Minibinder variants against a Streptomycetaceae DUF317 domain-containing protein

The starting design was a helical minibinder of 78 residues that lay across the strands of its target, a DUF317 domain-containing protein from Streptomycetaceae. All structures and binding effects described here were computed, not measured.

Target sequence: MDPILSCHWRDPDGDWALTVSRNGTTWELLAAAPRWSETLPFADPDDVRRLAQTLLDLPAEPEPYEFEWQLSRTENERTENERTHFATFAVGLDPTDGHRPYLAYQSYYHRGQATGLGLEVICEDPPIDQLRAQAHAFLTSLPSPQQSSRRKNPPQQNRPQQSHP

Starting binder: RILTKKELQQMPEGRELFAELEKIVKDFSKEIPDPLIVLQLYHENVKIIRRGVGLGKSVEEIVEEMRKLAEKYKKRYQ

Predicted starting complex, target first:
């Protein structure tokens, strides 16, 4: 399985990771802290393409910039033990740190009446050139729109835009 | 630089802010129990805490921002 984003690092607490990779027909975000990891699916496969394009288009100029994707999964919907797991994944530039890139994952859960914080994984100053090379390889591996897809309105040129908060 | 939740909870003001966040979200969920909306509010309040502490705002200022956001969510989703 070839990830389109693979960032691993170590600090005094242990090993950390953020990866986006394919699992069968779905794409998944793995966020790992030293003693705990979580995996959440992207509901829309196009969000993975948008993430890859964002990594390539990430501005070199000092501008505040963040894109955020929301991921969720609800388990046991038909029981009293229903659990909703929600997370955000963001790619941005930190204006308070030389506009260096960062990756940030934050999760939350809701079960019954209880709400709580889950896992937080933040990668400051990731190996951006490596991530951009991975994103580029992924995007160039995508098939072009086929002739049969033109019976529907063909995709317009759709590049991620800075539509940020 | 980006302060983590762990770093914030090692600070007295951070612990107080997260305790207040829990109260705000609990009270909100009694009125709007949709789990996804509750979790979205929770996330936005974590961002308010992180930004406010980083900017040196008082606990009172940050709590007021969180309460205002919860009221905005109630108007939006009722």
């Amino acid at each position: 399985m070839d990830p389109i984003l693979s960032c691993h690092w170590r600090d005094p607490d242990g090993d950390w990771a953020l990866t986006v990779s394919r699992n069968g027909t779905t794409w998944e975000l793995l966020a790992a802290a030293p003693r705990w990891s979580e995996t959440l699916p992207f509901a829309d496969p196009d969000d993975v393409r948008r993430l890859a394009q964002t990594l390539l288009d990430l501005p070199a100029e000092p501008e505040p910039y963040e894109f955020e994707w929301q991921l969720s999964r609800t388990e046991n919907e038909r029981t009293e033990n229903e659990r909703t797991h929600f997370a955000t994944f963001a790619v941005g530039l930190d204006p308070t740190d030389g506009h260096r890139p960062y990756l940030a994952y934050q999760s939350y859960y809701h079960r019954g009446q209880a709400t709580g914080l889950g896992l937080e994984v933040i990668c400051e100053d990731p190996p951006i050139d490596q991530l951009r090379a991975q994103a580029h390889a992924f995007l160039t591996s995508l098939p072009s729109p086929q002739q049969s897809s033109r019976r529907k309105n063909p995709p317009q040129q759709n590049r991620p835009q800075q539509s940020h908060p | 630089r980006i302060l983590t939740k762990k770093e914030l909870q090692q600070m007295p003001e951070g612990r107080e802010l997260f305790a207040e966040l829990e109260k705000i979200v609990k009270d909100f969920s009694k009125e709007i129990p949709d789990p996804l909306i509750v979790l979205q509010l929770y996330h936005e309040n974590v961002k308010i805490i992180r930004r406010g502490v980083g900017l040196g705002k008082s606990v009172e200022e940050i709590v007021e921002e969180m309460r205002k956001l919860a009221e905005k969510y109630k108007k939006r989703y009722q």

The binder's third helix, from Pro35 to Arg50, ran over the target's Phe86, Tyr108 and His110 and reached its acidic Glu68 and Glu120. The binder's N-terminal segment lay alongside, making backbone hydrogen bonds to target Thr96, Glu120 and Glu124. Each candidate was built on and compared with the baseline, the best design up to that point.

Candidate 1 changed glutamine 40 to leucine and histidine 43 to leucine. Gln40 had hydrogen-bonded to target Gln70, and His43 to Glu68 and Tyr108; both had touched Phe86. The predicted effect was strongly negative. No reliable pose emerged, perhaps because leucine side chains cannot supply those hydrogen bonds.

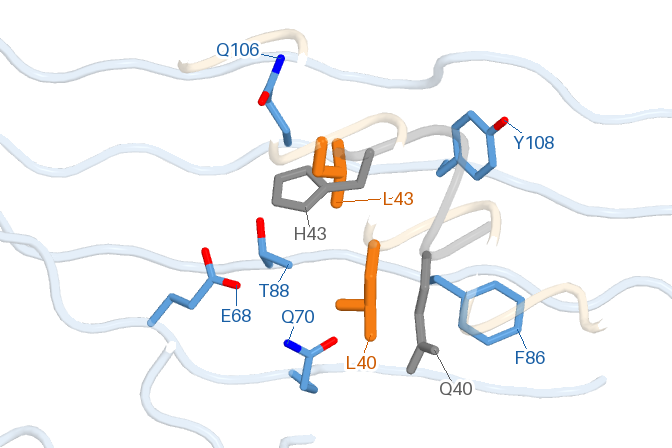
Glutamine 40 to leucine and histidine 43 to leucine, with old side chains gray, new ones orange, and target residues including Glu68, Gln70 and Tyr108 blue. Dashes in these pictures mark polar contacts in a single prediction; some don't hold up in repeat predictions, and the text doesn't count them.

Candidate 2 changed leucine 39 to lysine and tyrosine 42 to glutamate. Leu39 had nestled among target Thr84, Phe86, Tyr108, Tyr109 and His110, while Tyr42 had covered Tyr108 and Thr115 through Leu117. The pair had a large negative predicted effect. The binder could not be placed with confidence, plausibly because burying charges against this largely aromatic surface is costly.

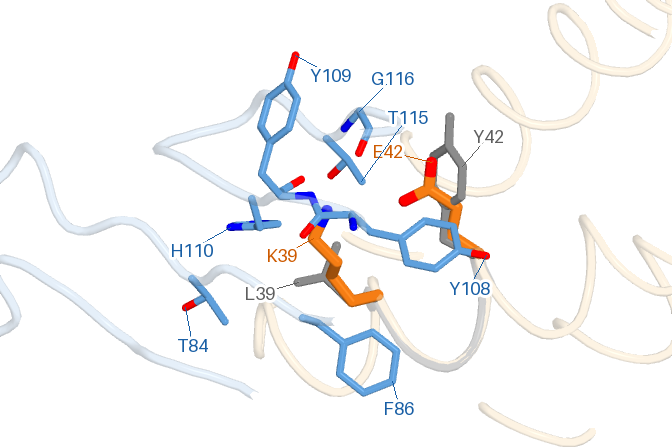
Leucine 39 to lysine and tyrosine 42 to glutamate, overlaid on the baseline pose near target Phe86, Tyr108 and His110.

Candidate 3 changed arginine 1 to glycine and arginine 51 to tryptophan. Arg1 had bonded through its backbone to target Thr96, and Arg51 had lacked a stable partner. The predicted effect was positive, and both substitutions entered the baseline. Gly1 kept the backbone bond, Trp51 settled against target Pro95, Thr96 and Tyr102, and binder Ile2 gained packing with target Glu124. The broad indole ring offered the likeliest explanation, though neither substitution was tested alone.

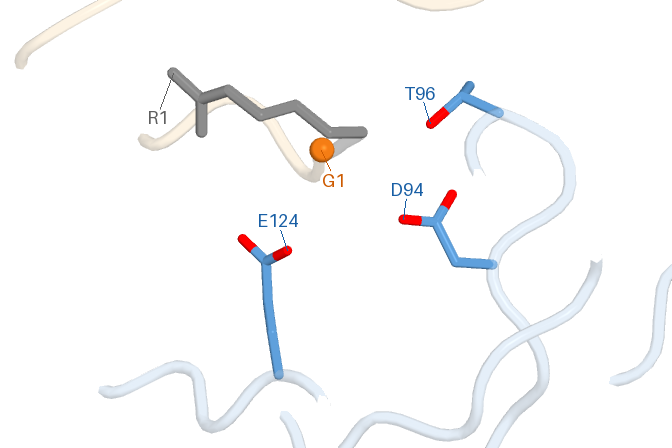
Arginine 1 to glycine, beside target Asp94, Thr96 and Glu124.

Candidate 4 changed isoleucine 37 to threonine in the third helix and tyrosine 73 to arginine in the fourth. Neither had touched the target consistently. The predicted effect was neutral, so the baseline stood. The new side chains were equally uninvolved, and although binder Glu44 no longer sat near the like-charged target Glu68, that brought no evident benefit.

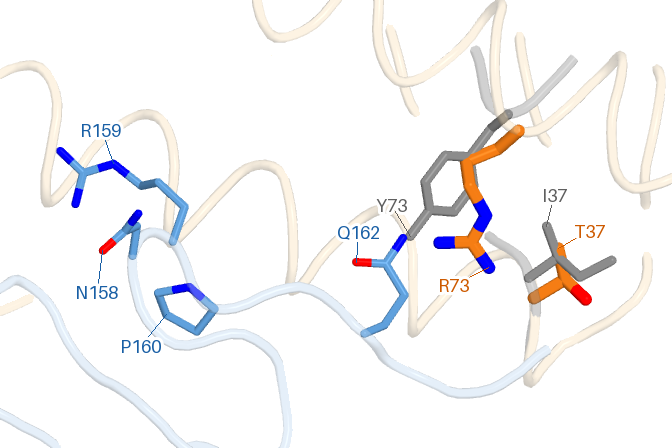
Isoleucine 37 to threonine and tyrosine 73 to arginine, with target Asn158, Arg159, Pro160 and Gln162.

Candidate 5 changed isoleucine 2 to leucine and leucine 39 to glutamate. Ile2, in the N-terminal loop, had rested against target Asp94, Tyr102, Ile122 and Glu124; Leu39 had occupied the patch around Phe86 and Tyr108. The predicted effect was sharply negative, leaving no dependable pose. A carboxylate among aromatic rings seemed the harsher change, but the altered branching at position 2 may have contributed.

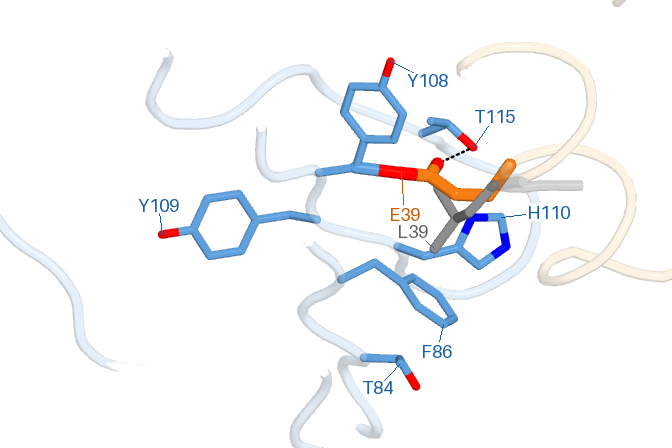
Leucine 39 to glutamate, with target Thr84, Phe86, Tyr108 and His110.

Candidate 6 changed isoleucine 2 to alanine and leucine 39 to tyrosine, at the same contacts around target Tyr102 and Phe86, respectively. A large negative effect was predicted. Ala2 made only a backbone bond to target Asp94, while Tyr39 hydrogen-bonded to Gln70, Thr88 and the Ala87 backbone but missed His110. The new bonds apparently could not repay the packing lost at both sites.

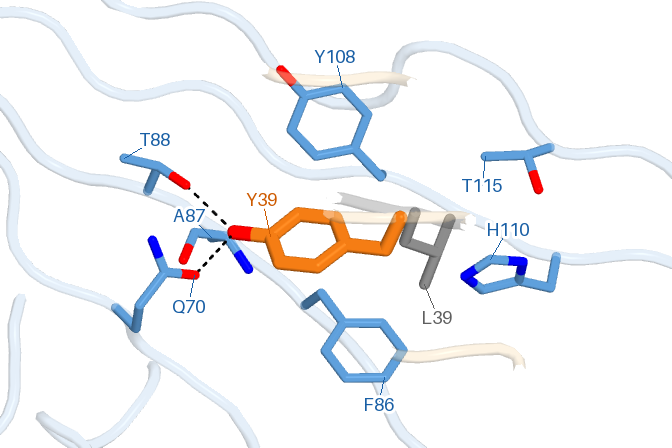
Leucine 39 to tyrosine, among target Gln70, Phe86, Ala87 and Thr88.

Candidate 7 changed tryptophan 51 to leucine and tyrosine 73 to threonine. Trp51 had lain against target Pro95, Thr96 and Tyr102, whereas Tyr73 had made no lasting contact. Here the predicted effect was negative. Leu51 touched target Tyr65 instead, and binder Ile2 added a backbone bond to target Asp94. Losing the ring's packing was the probable cause, although threonine might also have unsettled the fourth helix.

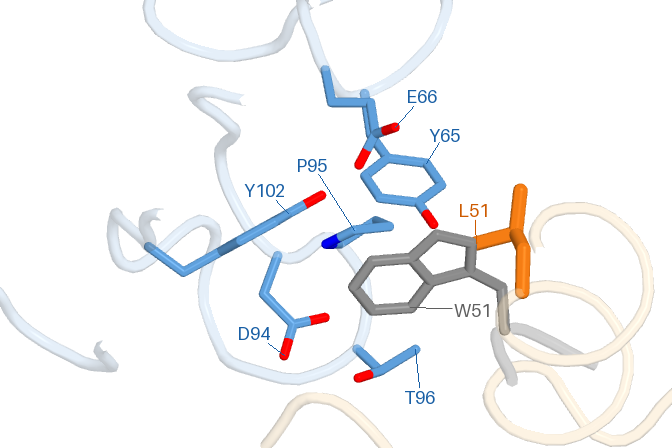
Tryptophan 51 to leucine, near target Tyr65, Pro95, Thr96 and Tyr102.

Candidate 8 changed isoleucine 2 to asparagine and arginine 50 to leucine. Ile2 had sat against target Tyr102 and Ile122, and Arg50 had formed a salt bridge with Glu120. Their predicted effect was heavily negative, and the pose became uncertain. Removing nonpolar packing and a charge pair together may have been too much, though their shares could not be separated.

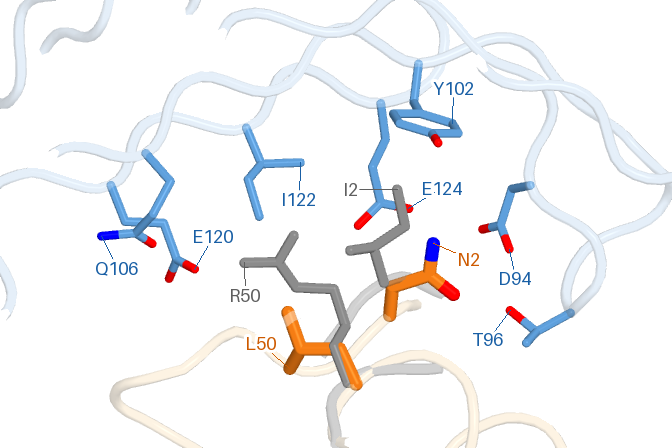
Isoleucine 2 to asparagine and arginine 50 to leucine, overlaid on the baseline pose near target Tyr102, Glu120 and Ile122.

Candidate 9 changed leucine 39 to serine and valine 46 to methionine. Leu39 had filled the target's aromatic patch, while Val46 had only grazed Tyr108 and Leu117. Predicted binding was essentially unchanged, and neither substitution was kept. Ser39 retained contact only with target Phe86, and Met46 reached Gln106. Methionine may have offset the loss, or a small uncharged residue may simply have been tolerable at position 39.

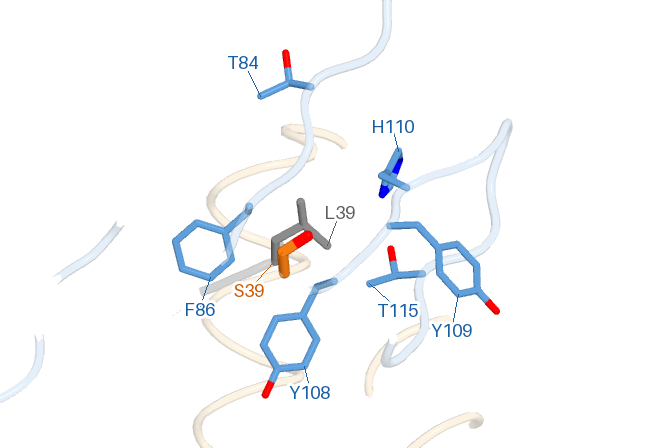
Leucine 39 to serine, with target Phe86, Tyr108 and His110.

Candidate 10 changed lysine 5 to asparagine and tryptophan 51 to isoleucine. Lys5, in the first helix, had touched target Leu117 and bonded through its backbone to Glu120; Trp51 had covered Pro95, Thr96 and Tyr102. With a neutral predicted effect, the baseline stayed. In a shifted pose, Ile51 had no stable partner and binder Arg50 lost its salt bridge. Possibly in compensation, Asn5 hydrogen-bonded to target Gln106 and binder Lys6 added a backbone bond to target Glu120.

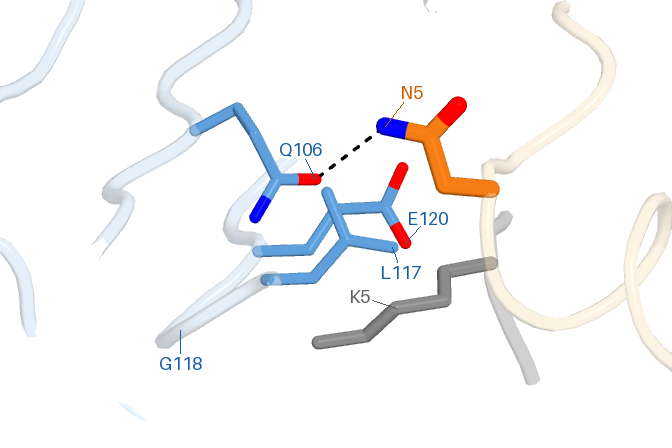
Lysine 5 to asparagine, beside target Gln106, Leu117 and Glu120.

Candidate 11 changed glutamine 40 to methionine and arginine 76 to lysine. In this baseline Gln40 had only brushed target Gln70 and Phe86, and Arg76, in the fourth helix, had no regular contact. The predicted effect was negligible, and the pair was not adopted. Met40 leaned on target Phe86, apparently too modest a gain to register here, while Lys76 remained unengaged.

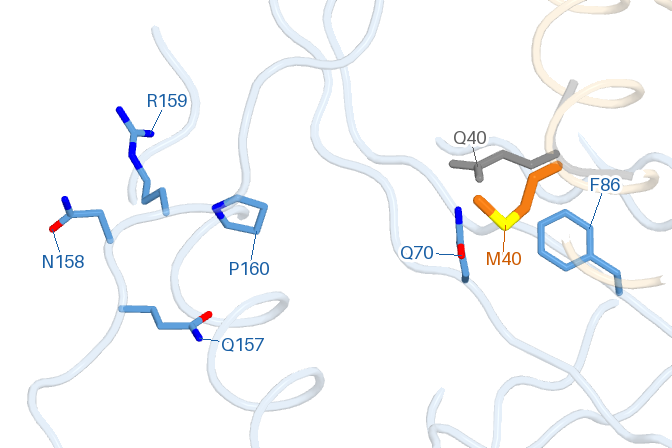
Glutamine 40 to methionine, near target Gln70 and Phe86.

Candidate 12 changed proline 35 to serine and leucine 36 to valine, early in the third helix. Pro35 had contacted target His110, and Leu36 had contacted Phe86. The predicted effect proved strongly negative, with no convincing placement of the binder. Smaller side chains may have weakened the packing, and exchanging rigid proline while adding a beta-branched residue may have reshaped the helix end.

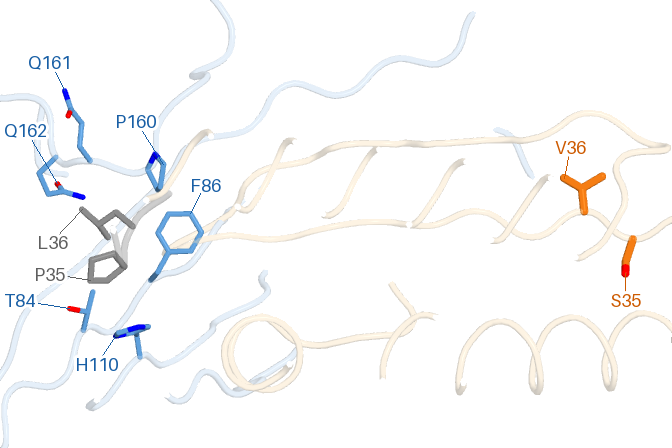
Proline 35 to serine and leucine 36 to valine, overlaid on the baseline pose by target Thr84, Phe86 and His110.

Candidate 13 changed lysine 5 to valine and glutamine 40 to methionine. Lys5 had met target Leu117 and Glu120, and Gln40 had skimmed Gln70 and Phe86. A positive predicted effect made this the new baseline. Val5 kept the backbone bond to target Glu120, both it and binder Thr4 now packed against that glutamate, and Met40 engaged target Phe86. Since Met40 had brought no gain in candidate 11, the closer N-terminal fit probably mattered, alone or together with the methionine.

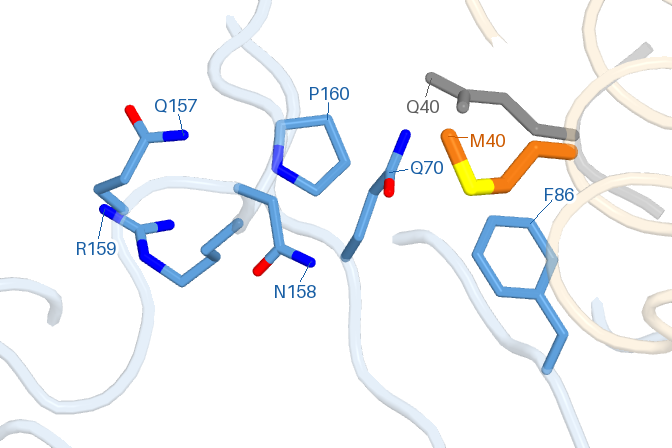
Glutamine 40 to methionine, with target Gln70, Phe86 and Gln157 through Pro160.

Candidate 14 changed tyrosine 42 to lysine and histidine 43 to phenylalanine. Tyr42 had rested on target Tyr108, Thr115 and Leu117, and His43 had hydrogen-bonded to Glu68, Thr88 and Tyr108. The predicted effect was severely negative. Phe43 touched target Thr88, Gln106 and Tyr108 without those bonds, Lys42 found no steady partner, and binder Leu39, Met40 and Val46 each lost a contact as the pose moved. Losing polar and nonpolar anchors together probably unseated the helix.

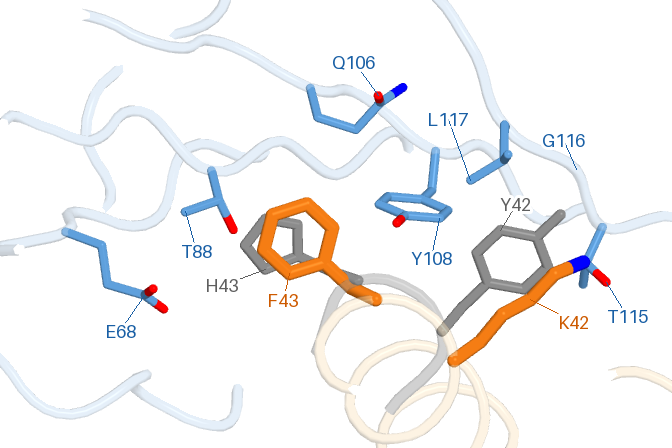
Tyrosine 42 to lysine and histidine 43 to phenylalanine, with target Glu68, Thr88, Tyr108 and Leu117.

Candidate 15 changed isoleucine 2 to arginine and tryptophan 51 to arginine. Both had packed around target Tyr102 and the stretch from Asp94 to Thr96. The predicted effect came out neutral, leaving the baseline in place. Arg2 preserved contact with target Tyr102 and the backbone bond to Glu124 while forming a salt bridge with Asp94; Arg51 paired with target Glu66. These charge pairs plausibly balanced the lost packing and the loss of binder Arg50's salt bridge.

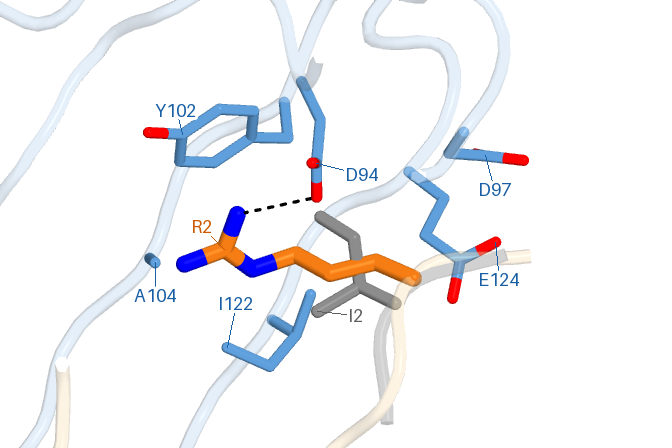
Isoleucine 2 to arginine, among target Asp94, Tyr102, Ile122 and Glu124.

Candidate 16 changed isoleucine 2 to tyrosine and leucine 39 to valine. Ile2 had fitted beside target Tyr102 and Ile122, and Leu39 among Phe86, Tyr108 and His110. The substitutions had a large negative predicted effect. In the altered pose neither new residue held a contact, and binder His43 lost its bond to target Tyr108. Tyrosine may have been too bulky for its site, or valine poorly suited to the helix.

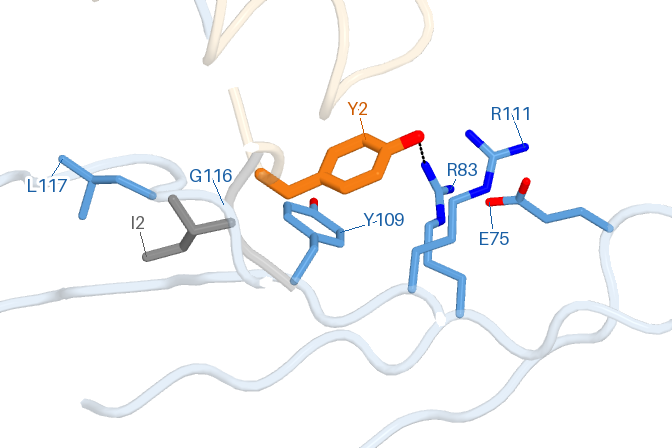
Isoleucine 2 to tyrosine, with the old binder overlaid on the new pose near target Glu75, Arg83, Tyr109 and Arg111.

Candidate 17 changed valine 38 to isoleucine and tyrosine 42 to methionine. Val38 had touched target His110, and Tyr42 had lain over Tyr108, Thr115 and Leu117. Together they had a positive predicted effect and were carried forward. Ile38 still met target His110, while Met42 kept Tyr108 and Leu117 and traded Thr115 for Gly116. A snugger nonpolar fit was plausible, but such similar contacts did not clearly explain the gain.

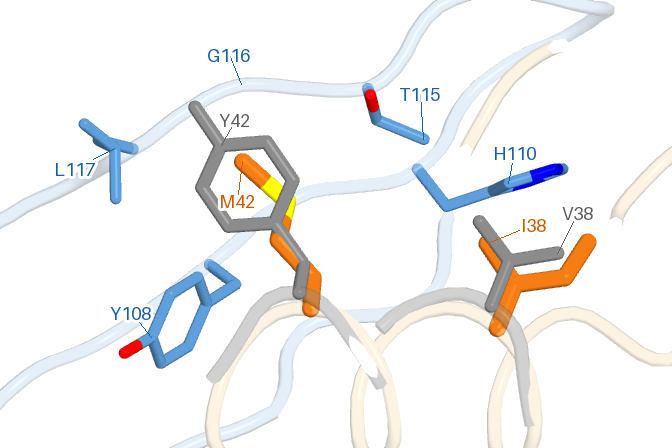
Valine 38 to isoleucine and tyrosine 42 to methionine, by target Tyr108, His110, Gly116 and Leu117.

Candidate 18 changed threonine 4 to aspartate and lysine 47 to tyrosine. Thr4 had leaned on target Glu120, and Lys47 had formed salt bridges with Glu66 and Glu68. The predicted effect was strongly negative. Asp4 put a negative charge beside target Glu120, while Tyr47 merely packed against Glu66, Ser163 and His164. Both substitutions probably worsened the electrostatic match with this acidic face.

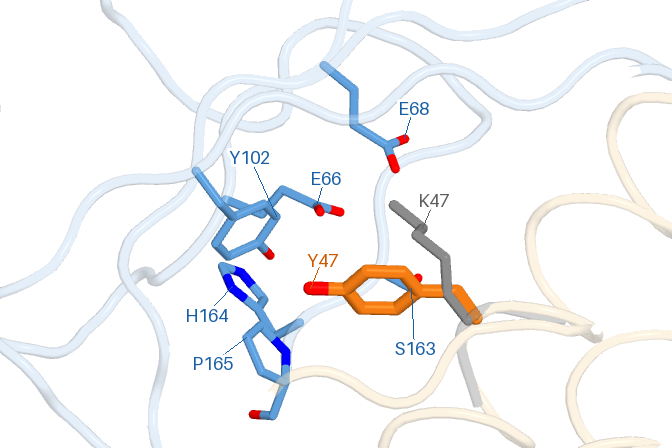
Lysine 47 to tyrosine, with target Glu66, Glu68, Ser163 and His164.

The best design overall was candidate 17: GILTVKELQQMPEGRELFAELEKIVKDFSKEIPDPLIILMLMHENVKIIRWGVGLGKSVEEIVEEMRKLAEKYKKRYQ

It carried arginine 1 to glycine, lysine 5 to valine, valine 38 to isoleucine, glutamine 40 to methionine, tyrosine 42 to methionine and arginine 51 to tryptophan. Relative to the start, their combined predicted effect was strongly positive, and the interface was modelled with confidence.

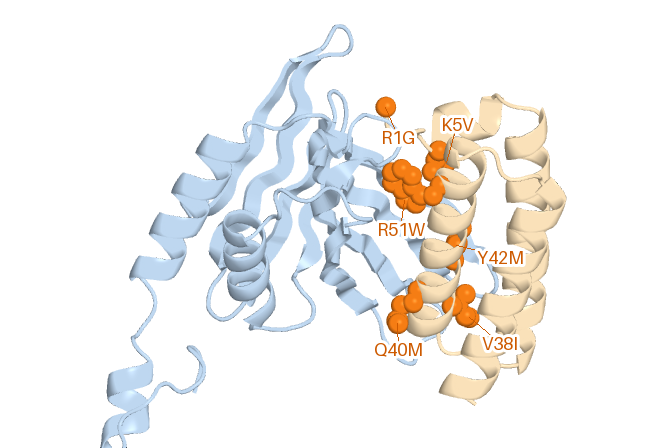
The final complex, with the target pale blue, the binder pale orange and side chains that differ from the start as orange spheres.

Against this target, the predictions favored a nonpolar helix face, made of binder Pro35, Leu36, Ile38, Leu39, Met40 and Met42, over target Phe86, Tyr108, His110 and Leu117. Beside it they favored hydrogen bonding from binder His43 and positive charges at positions 47 and 50, facing target Glu66, Glu68 and Glu120. Binder Ile2 and Trp51 formed a second anchor around target Tyr102, where a pair of arginines did about as well, and the backbones of binder Ile2 and Val5 held target Glu124 and Glu120.

Because substitutions came in pairs, the cautions for single positions remain inferences. The predictions argued against charges at binder positions 39 and 42, an acid at 4, smaller side chains at 35 and 36, nonpolar replacements for His43, and removing the charge at 47. Changing Ile2 and Leu39 together fared badly every time, so the favored course was to preserve both anchors and refine the nonpolar packing around them.